Mutations of an antibody Fv against a bacterial sulfite reductase

Our target was a bacterial sulfite reductase, or possibly one domain of it: METAELQDKIFAFVQAAKGKKKLKEKDIINGMSAETGIDKDVVKKAMRGMIDVGRLMYSYGGGASSVEIPSEEYLREKGLIK

Our starting binder was this antibody Fv: VH: QVQLQESGPGLVKPSETLSLTCTVSGFSDPSDFRHWVRQAPGKGLEWLGVIRSPRQTDYNTPFTSRLTISVDTSKNQFSLKLSSVTAADTAVYYCARDNPDHITHWGQGTLVTVSS VL: EIVLTQSPDFQSVTPKEKVTITCRASQSIGNFLHWYQQKPDQSPKLLIKHASTLESGIPSRFSGSGSGTDFTLTINSLEAEDAATYYCQQTDKLPLTFGQGTKLEIK

Co-folded model of the target and the binder:
């Protein structure tokens, strides 16, 4: 599975939890590895790559290692989108 | 064992930029959050901001226009720049490490005096 | 912004007595409330995390309780070395905030 395809699946996994559950890195890594059969270290690298470019972000509320999709307002404030 | 050490000038002139570096030694996870906290003489602790990844910073409201926090993973360092300082910025500055949703490690602190 | 209000601001205490410090949050923060001890001319030190969990290496005379908006730090038998300023901190919502501090001195 290509990295971009894996990242799209990670995005969908996080999106499905929005408003329902705060996901920790561990939840995403374990869930995606179980779903795809891909090694946890490969999933972890893909997920952290998404954080590095601002497609995902670490949440500070209910757990410092929680991961979420940033709002458009936040992205504009930080200059990551127009 | 993780240790943090602040470094930088102890004296800064008004209107200039305060610049500090925190060097992290020992084991450090790249996903750890890195904080700056300050304490004016005789006062309480004031949270300045956090860097969660190279592109994810959050600053306390009074500092959003003056504060920049950055990380250099190749040197295991993170830094603070506070522009346009006044005497009100005189404080002990602490760098700190989060693991994961509470500060677990603090630097020794460094006094920065803003004076002509 | 979540305001944390500690009580009392200052307390002069006798060794071996029980000491109680409170922290009240302006809105619910679950259990994302942590306690720090700062001795004179030293960096703060984590005592209690997540309202009630004692940090490794901290003496068992320290305990914490509470959730939501009302939190308590207790020192069951005060020792002279416990003379310090105590801060609560919330990490539920940005910006992160500290209480104003409670200074304990020995009589």
């Amino acid at each position: 599975m290509e990295t971009a395809e894996l990242q799209d699946k990670i995005f969908a996994f996080v999106q499905a939890a929005k408003g329902k559950k705060k996901l920790k890195e561990k939840d995403i890594i374990n869930g995606m590895s179980a779903e795809t059969g891909i090694d946890k270290d490969v999933v972890k690298k893909a997920m952290r790559g998404m954080i590095d470019v601002g497609r995902l972000m670490y949440s500070y509320g209910g757990g410092a290692s929680s991961v979420e999709i940033p709002s458009e307002e936040y992205l504009r404030e930080k200059g990551l989108i127009k | 064992q993780v240790q943090l050490q602040e470094s930088g000038p102890g004296l800064v002139k008004p209107s200039e930029t305060l610049s500090l570096t925190c060097t992290v030694s020992g084991f450090s996870d790249p996903s750890d959050f890195r904080h700056w906290v300050r304490q004016a003489p005789g006062k309480g602790l004031e949270w300045l901001g956090v860097i969660r990844s190279p592109r994810q910073t959050d600053y306390n409201t009074p500092f959003t226009s003056r504060l920049t926090i950055s990380v250099d993973t190749s040197k295991n360092q993170f830094s603070l720049k506070l522009s346009s300082v006044t005497a009100a910025d005189t404080a002990v500055y602490y760098c700190a490490r989060d693991n994961p949703d509470h500060i677990t490690h603090w630097g020794q602190g460094t006094l920065v005096t803003v004076s002509s | 912004e979540i305001v944390l209000t500690q009580s009392p601001d200052f307390q002069s205490v006798t060794p071996k007595e029980k000491v109680t410090i409170t922290c009240r949050a302006s809105q619910s923060i679950g259990n994302f409330l942590h306690w720090y001890q700062q001795k004179p001319d030293q960096s703060p030190k984590l005592l209690i995390k997540h309202a009630s969990t004692l940090e490794s290496g901290i003496p068992s005379r320290f305990s914490g309780s509470g959730s939501g908006t009302d939190f308590t730090l207790t020192i069951n038998s005060l020792e002279a070395e416990d003379a310090a300023t105590y801060y609560c901190q919330q990490t539920d919502k940005l910006p992160l905030t500290f209480g104003q501090g409670t200074k304990l001195e020995i009589k």

Binder residues carry H: or L: for the heavy or light chain, and target residues have no prefix. Numbering runs sequentially along each chain, without an antibody scheme. Every structure and outcome here was computed, and none came from an assay.

Let us look at the site. Two tyrosines on a target strand lay at its center: H:F33 and H:R52 rested against Y58 and Y60, while L:T91, L:L94 and L:L96 gathered around Y60. H:Q56 hydrogen-bonded to the target's backbone, L:F32 covered the loop glycines G62 and G63, and H:D29 formed a salt bridge with R48. Each mutant was compared with its parent, meaning the best design up to that point.

1. When it came to H:D101E, predicted binding got better. In CDR-H3, the aspartate had rested against G63, whereas the longer glutamate only grazed it. The H:D29 salt bridge to R48 and the H:D98 hydrogen bond to Y60 also disappeared, so the contacts did not explain the gain. This mutant became the parent.

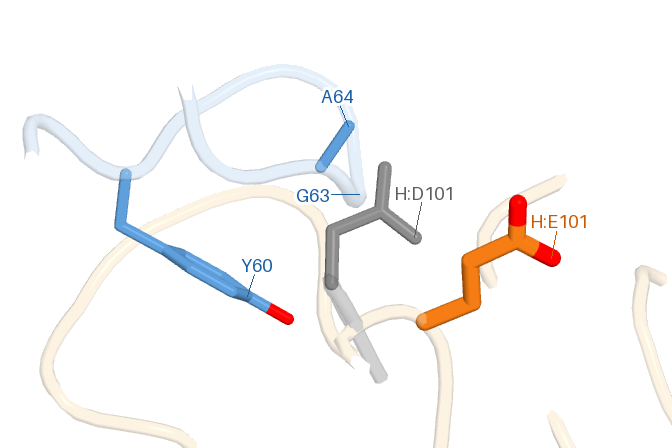
H:D101E near Y60, G63 and A64, with the old side chain gray, the new one orange and target residues blue. Here and below, any dashes link polar atoms that lie close in one sampled model; the description keeps to bonds found in a majority of the models.

2. With H:R55H and H:E101I, the complex was predicted to form far less readily. The CDR-H2 arginine had touched D52 and L80 and hydrogen-bonded to the D52 backbone, while the glutamate had hardly met the target. The mutant could not be placed reliably. Histidine may have lacked arginine's reach, but either mutation could have been responsible, and neither was kept.

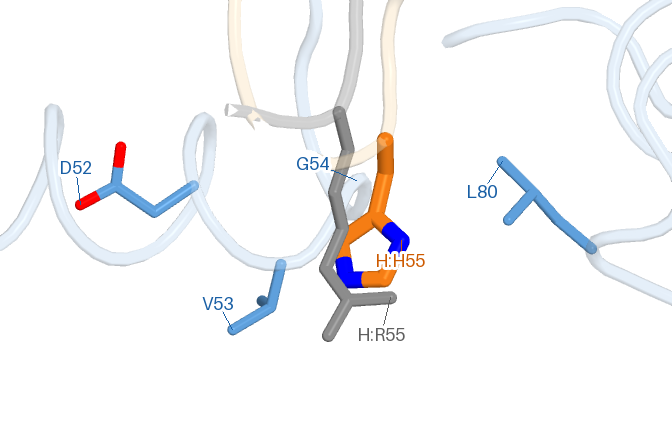
H:R55H beside D52, V53, G54 and L80.

3. In silico, the affinity of the H:F33R and L:D92E mutant declined, and the parent stood. The CDR-H1 phenylalanine had lain against Y58 and S65, and L:D92 in CDR-L3 had bonded to G62, backbone to backbone. No dependable structure emerged, so a penalty for putting charge in the ring's place was only a guess.

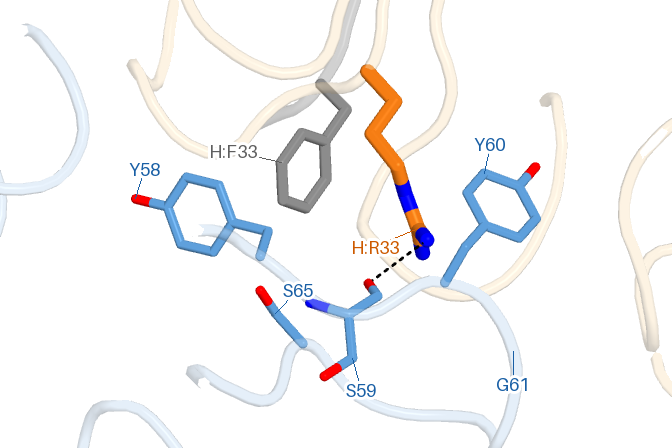
H:F33R with Y58, Y60 and S65.

4. Carrying H:P30D and H:P100G, the binder was predicted to bind better, and both were kept. In CDR-H1, the aspartate traded proline's contacts with K44 and R48 for a salt bridge to K26. In CDR-H3, where proline had only brushed the target, glycine made a backbone hydrogen bond with S65. Glycine has flexibility and an amide hydrogen that proline lacks, which plausibly suited pairing with a strand, though the two contributions could not be separated.

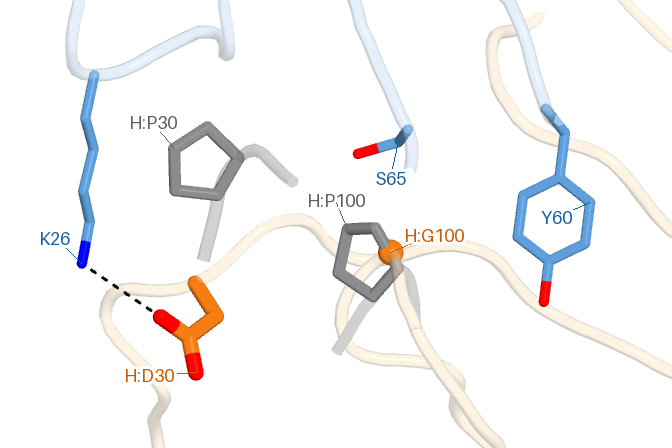
H:P30D and H:P100G with K26, Y60 and S65, the old binder laid onto the new pose.

5. Relative to the parent, H:S31D and H:G100R left the modelled interaction about as strong, and were not retained. The CDR-H1 aspartate gained a salt bridge to R48, while the arginine paired with E25 and hydrogen-bonded to Y58. However, that arginine also sat near the positive R48, and the S65 backbone bond was gone, as were the H:S53 contact with Y58 and an H:E101 salt bridge to K24. Gains and losses apparently cancelled.

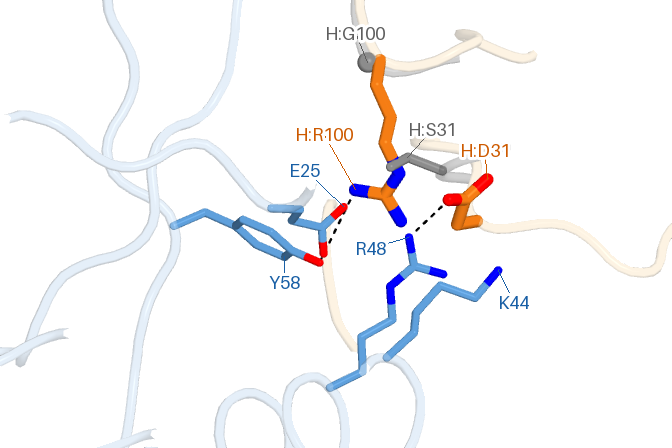
H:S31D and H:G100R with E25, K44, R48 and Y58, the old binder laid onto the new pose.

6. As for L:F32R, predicted binding stayed about where it was, and the parent remained. This CDR-L1 arginine covered G62 and G63 as the ring had, adding a hydrogen bond to the G62 backbone. Elsewhere, H:D30 reached K44 and H:T57 reached K78, without evident benefit. The glycine loop seemed not to require an aromatic partner.

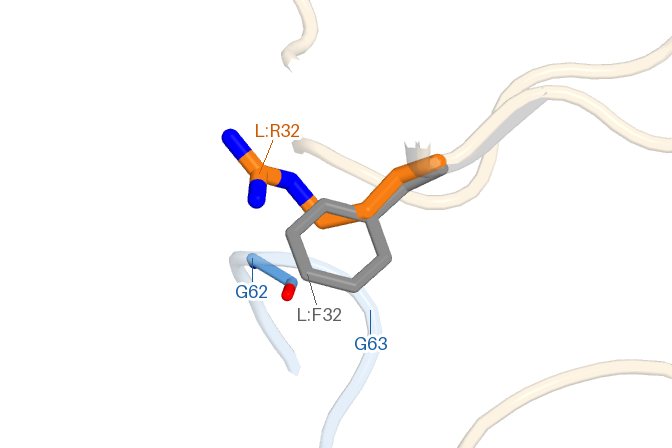
L:F32R beside G62 and G63.

7. When the binder underwent H:F33I, its complex was expected to form less readily, and the mutation was dropped. Isoleucine lost the contact with Y58 and scarcely reached S65. Being hydrophobic was apparently not enough: a short, branched side chain could not supply the broad face of a ring.

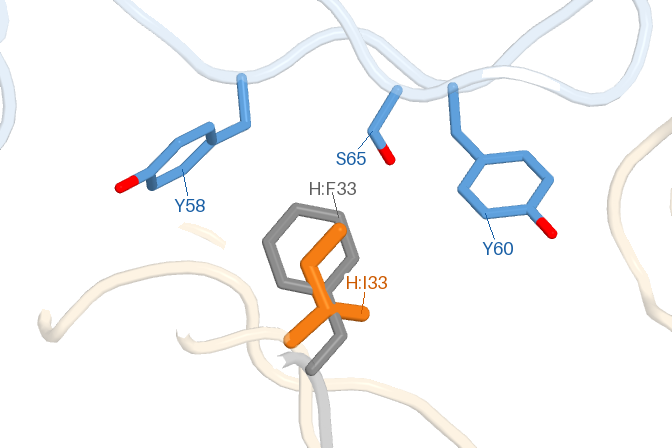
H:F33I with Y58, Y60 and S65.

8. The computed affinity of the H:F33I and H:H102D mutant fell below the parent's. Isoleucine again only grazed S65, and position H:102 in CDR-H3 made no lasting target contact as either residue. The added charge did not rescue the loss of the ring, and neither mutation went forward.

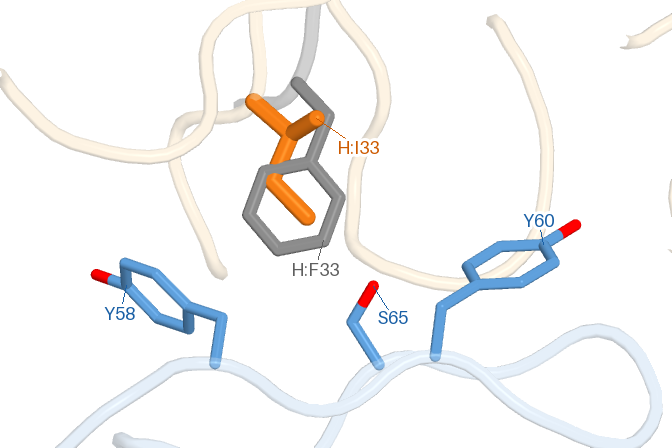
H:F33I in the double mutant, near Y58, Y60 and S65.

9. Carrying H:F33T and L:L96I, the binder was predicted to bind worse, so the parent stayed. Threonine, also short and branched, gave up Y58, while L:96 in CDR-L3 met Y60 with either side chain. The missing ring was the likelier cause, although threonine was never tested alone.

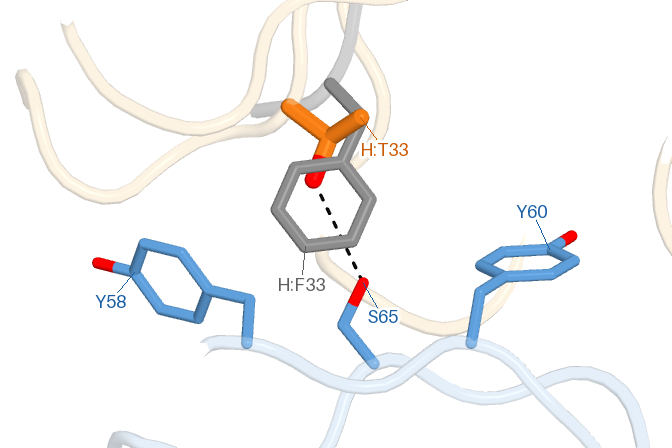
H:F33T with Y58, Y60 and S65.

10. Relative to the parent, H:R52L made the predicted interaction far stronger. In CDR-H2, leucine lay against Y58 and Y60 just as arginine had, and nearby H:R55 gained a contact with V53. Why such a difference with the same partners? Perhaps leucine fitted the tyrosines without the cost of partly burying a charge. This mutant became the parent.

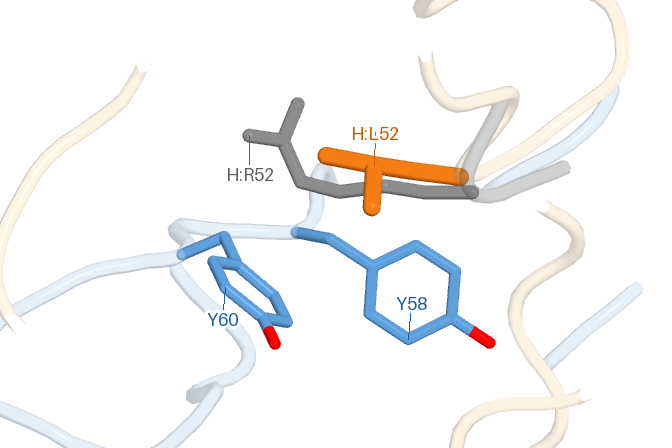
H:R52L against Y58 and Y60.

11. When it came to H:D30G, modelled binding hardly moved, and the aspartate was retained. Glycine gave up the K26 salt bridge and made a backbone hydrogen bond to R48. Either that bond compensated, or the bridge had been worth little.

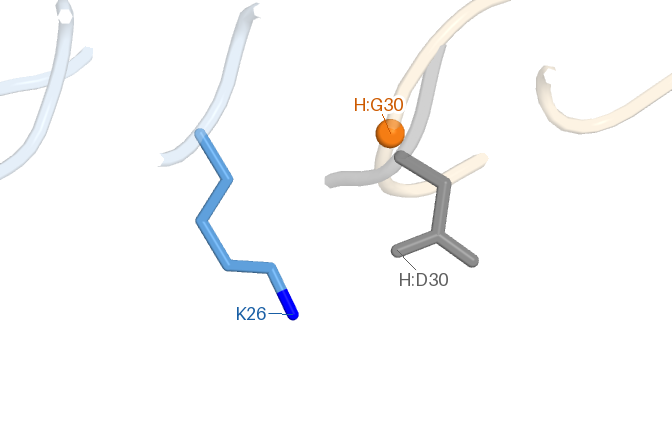
H:D30G near K26.

12. With L:D92Y, the complex was predicted to form about as readily, leaving the parent in place. The backbone bond to G62 survived, as one might expect of a bond that uses no side chain. Tyrosine also leaned on G62, but L:T91 lost its backbone bond to G63, possibly offsetting the added contact.

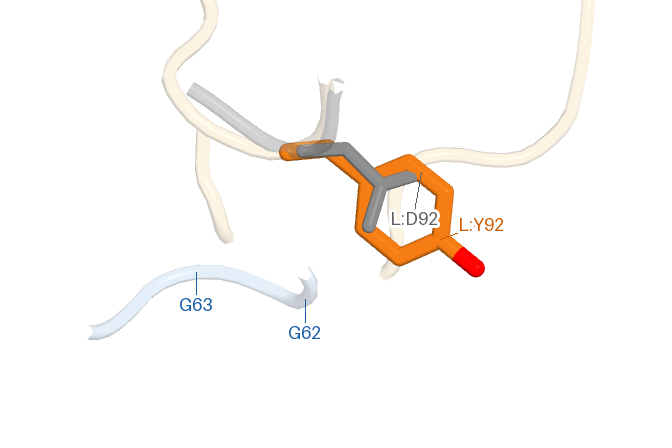
L:D92Y beside G62 and G63.

13. In silico, the H:Q56R mutant's affinity declined sharply, and it was set aside. This CDR-H2 position kept its hydrogen bond to the Y58 backbone, but arginine lay against Y74 where glutamine had nestled against M57 and Y58. H:P54 and H:R55 also lost their packing with D52, suggesting that the longer, charged side chain unsettled the loop.

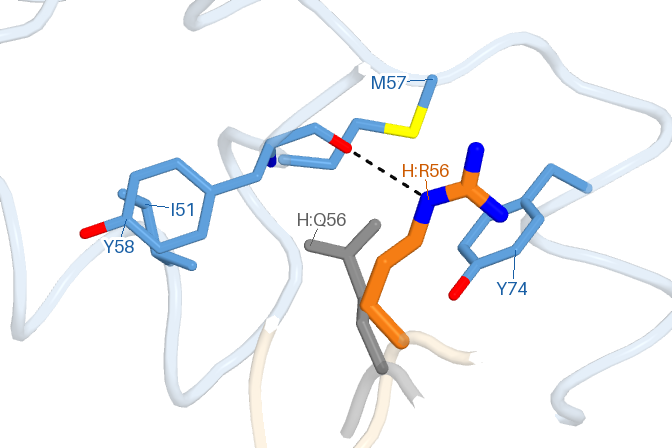
H:Q56R among I51, M57, Y58 and Y74.

14. Carrying H:S53I and L:F32L, the binder was expected to bind far worse, and neither was kept. Leucine still covered G62 and G63. In CDR-H2, however, isoleucine only skimmed Y58, where serine had fitted closely; H:L52 lost Y60, and H:R55 lost both V53 and its D52 hydrogen bond. That pattern suggested crowding at H:53, without isolating it.

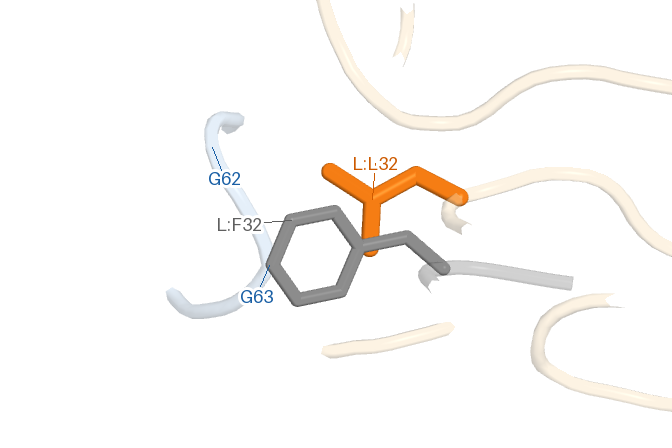
L:F32L beside G62 and G63.

15. Relative to the parent, L:F32S and L:L94M made the modelled interaction stronger, and both were kept. Serine replaced the ring's packing with hydrogen bonds to the backbone of G62 and G63, a plausible match because glycines leave their backbone accessible. In CDR-L3, the more flexible methionine lay against Y60 as leucine had. Neither could be credited alone.

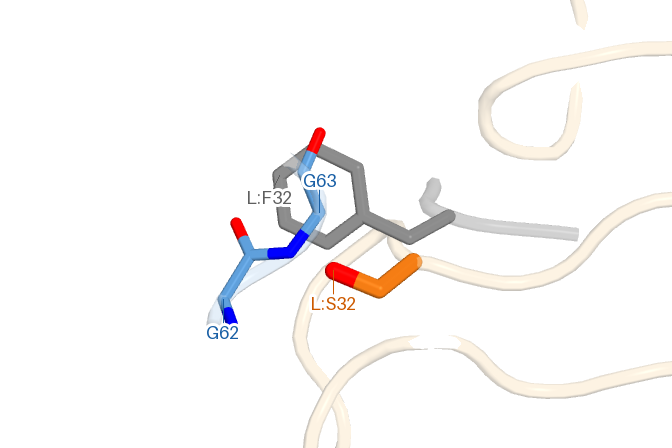
L:F32S beside G62 and G63.

That last mutant was the best overall. It combined H:P30D, H:R52L, H:P100G, H:D101E, L:F32S and L:L94M, and was predicted to bind far better than the start, with a confidently modelled interface.

Its sequence was: VH: QVQLQESGPGLVKPSETLSLTCTVSGFSDDSDFRHWVRQAPGKGLEWLGVILSPRQTDYNTPFTSRLTISVDTSKNQFSLKLSSVTAADTAVYYCARDNGEHITHWGQGTLVTVSS VL: EIVLTQSPDFQSVTPKEKVTITCRASQSIGNSLHWYQQKPDQSPKLLIKHASTLESGIPSRFSGSGSGTDFTLTINSLEAEDAATYYCQQTDKMPLTFGQGTKLEIK

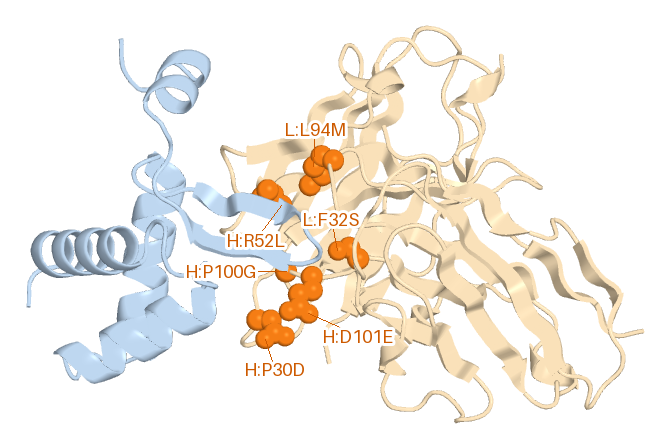
The final complex, with the target pale blue, the binder pale orange and side chains that differ from the start as orange spheres.

So what did this target want? At Y58 and Y60, the predictions favored a nonpolar surround: a phenylalanine ring at H:33, leucine at H:52, and hydrophobic side chains at L:94 and L:96. From G62 to S65, they favored designs that hydrogen-bonded to the target's backbone, through serine at L:32 and the main chains of H:G100, L:T91 and L:D92. In CDR-H2, they favored keeping a small serine at H:53, arginine at H:55 and glutamine at H:56. Glutamate was preferred to aspartate at H:101, while H:30 and L:92 each tolerated a very different residue.

The predictions argued against short, branched residues at H:33, arginine at H:52 or H:56, and probably bulk at H:53. They also gave no reward for extra salt bridges that came at the cost of existing packing and backbone bonds.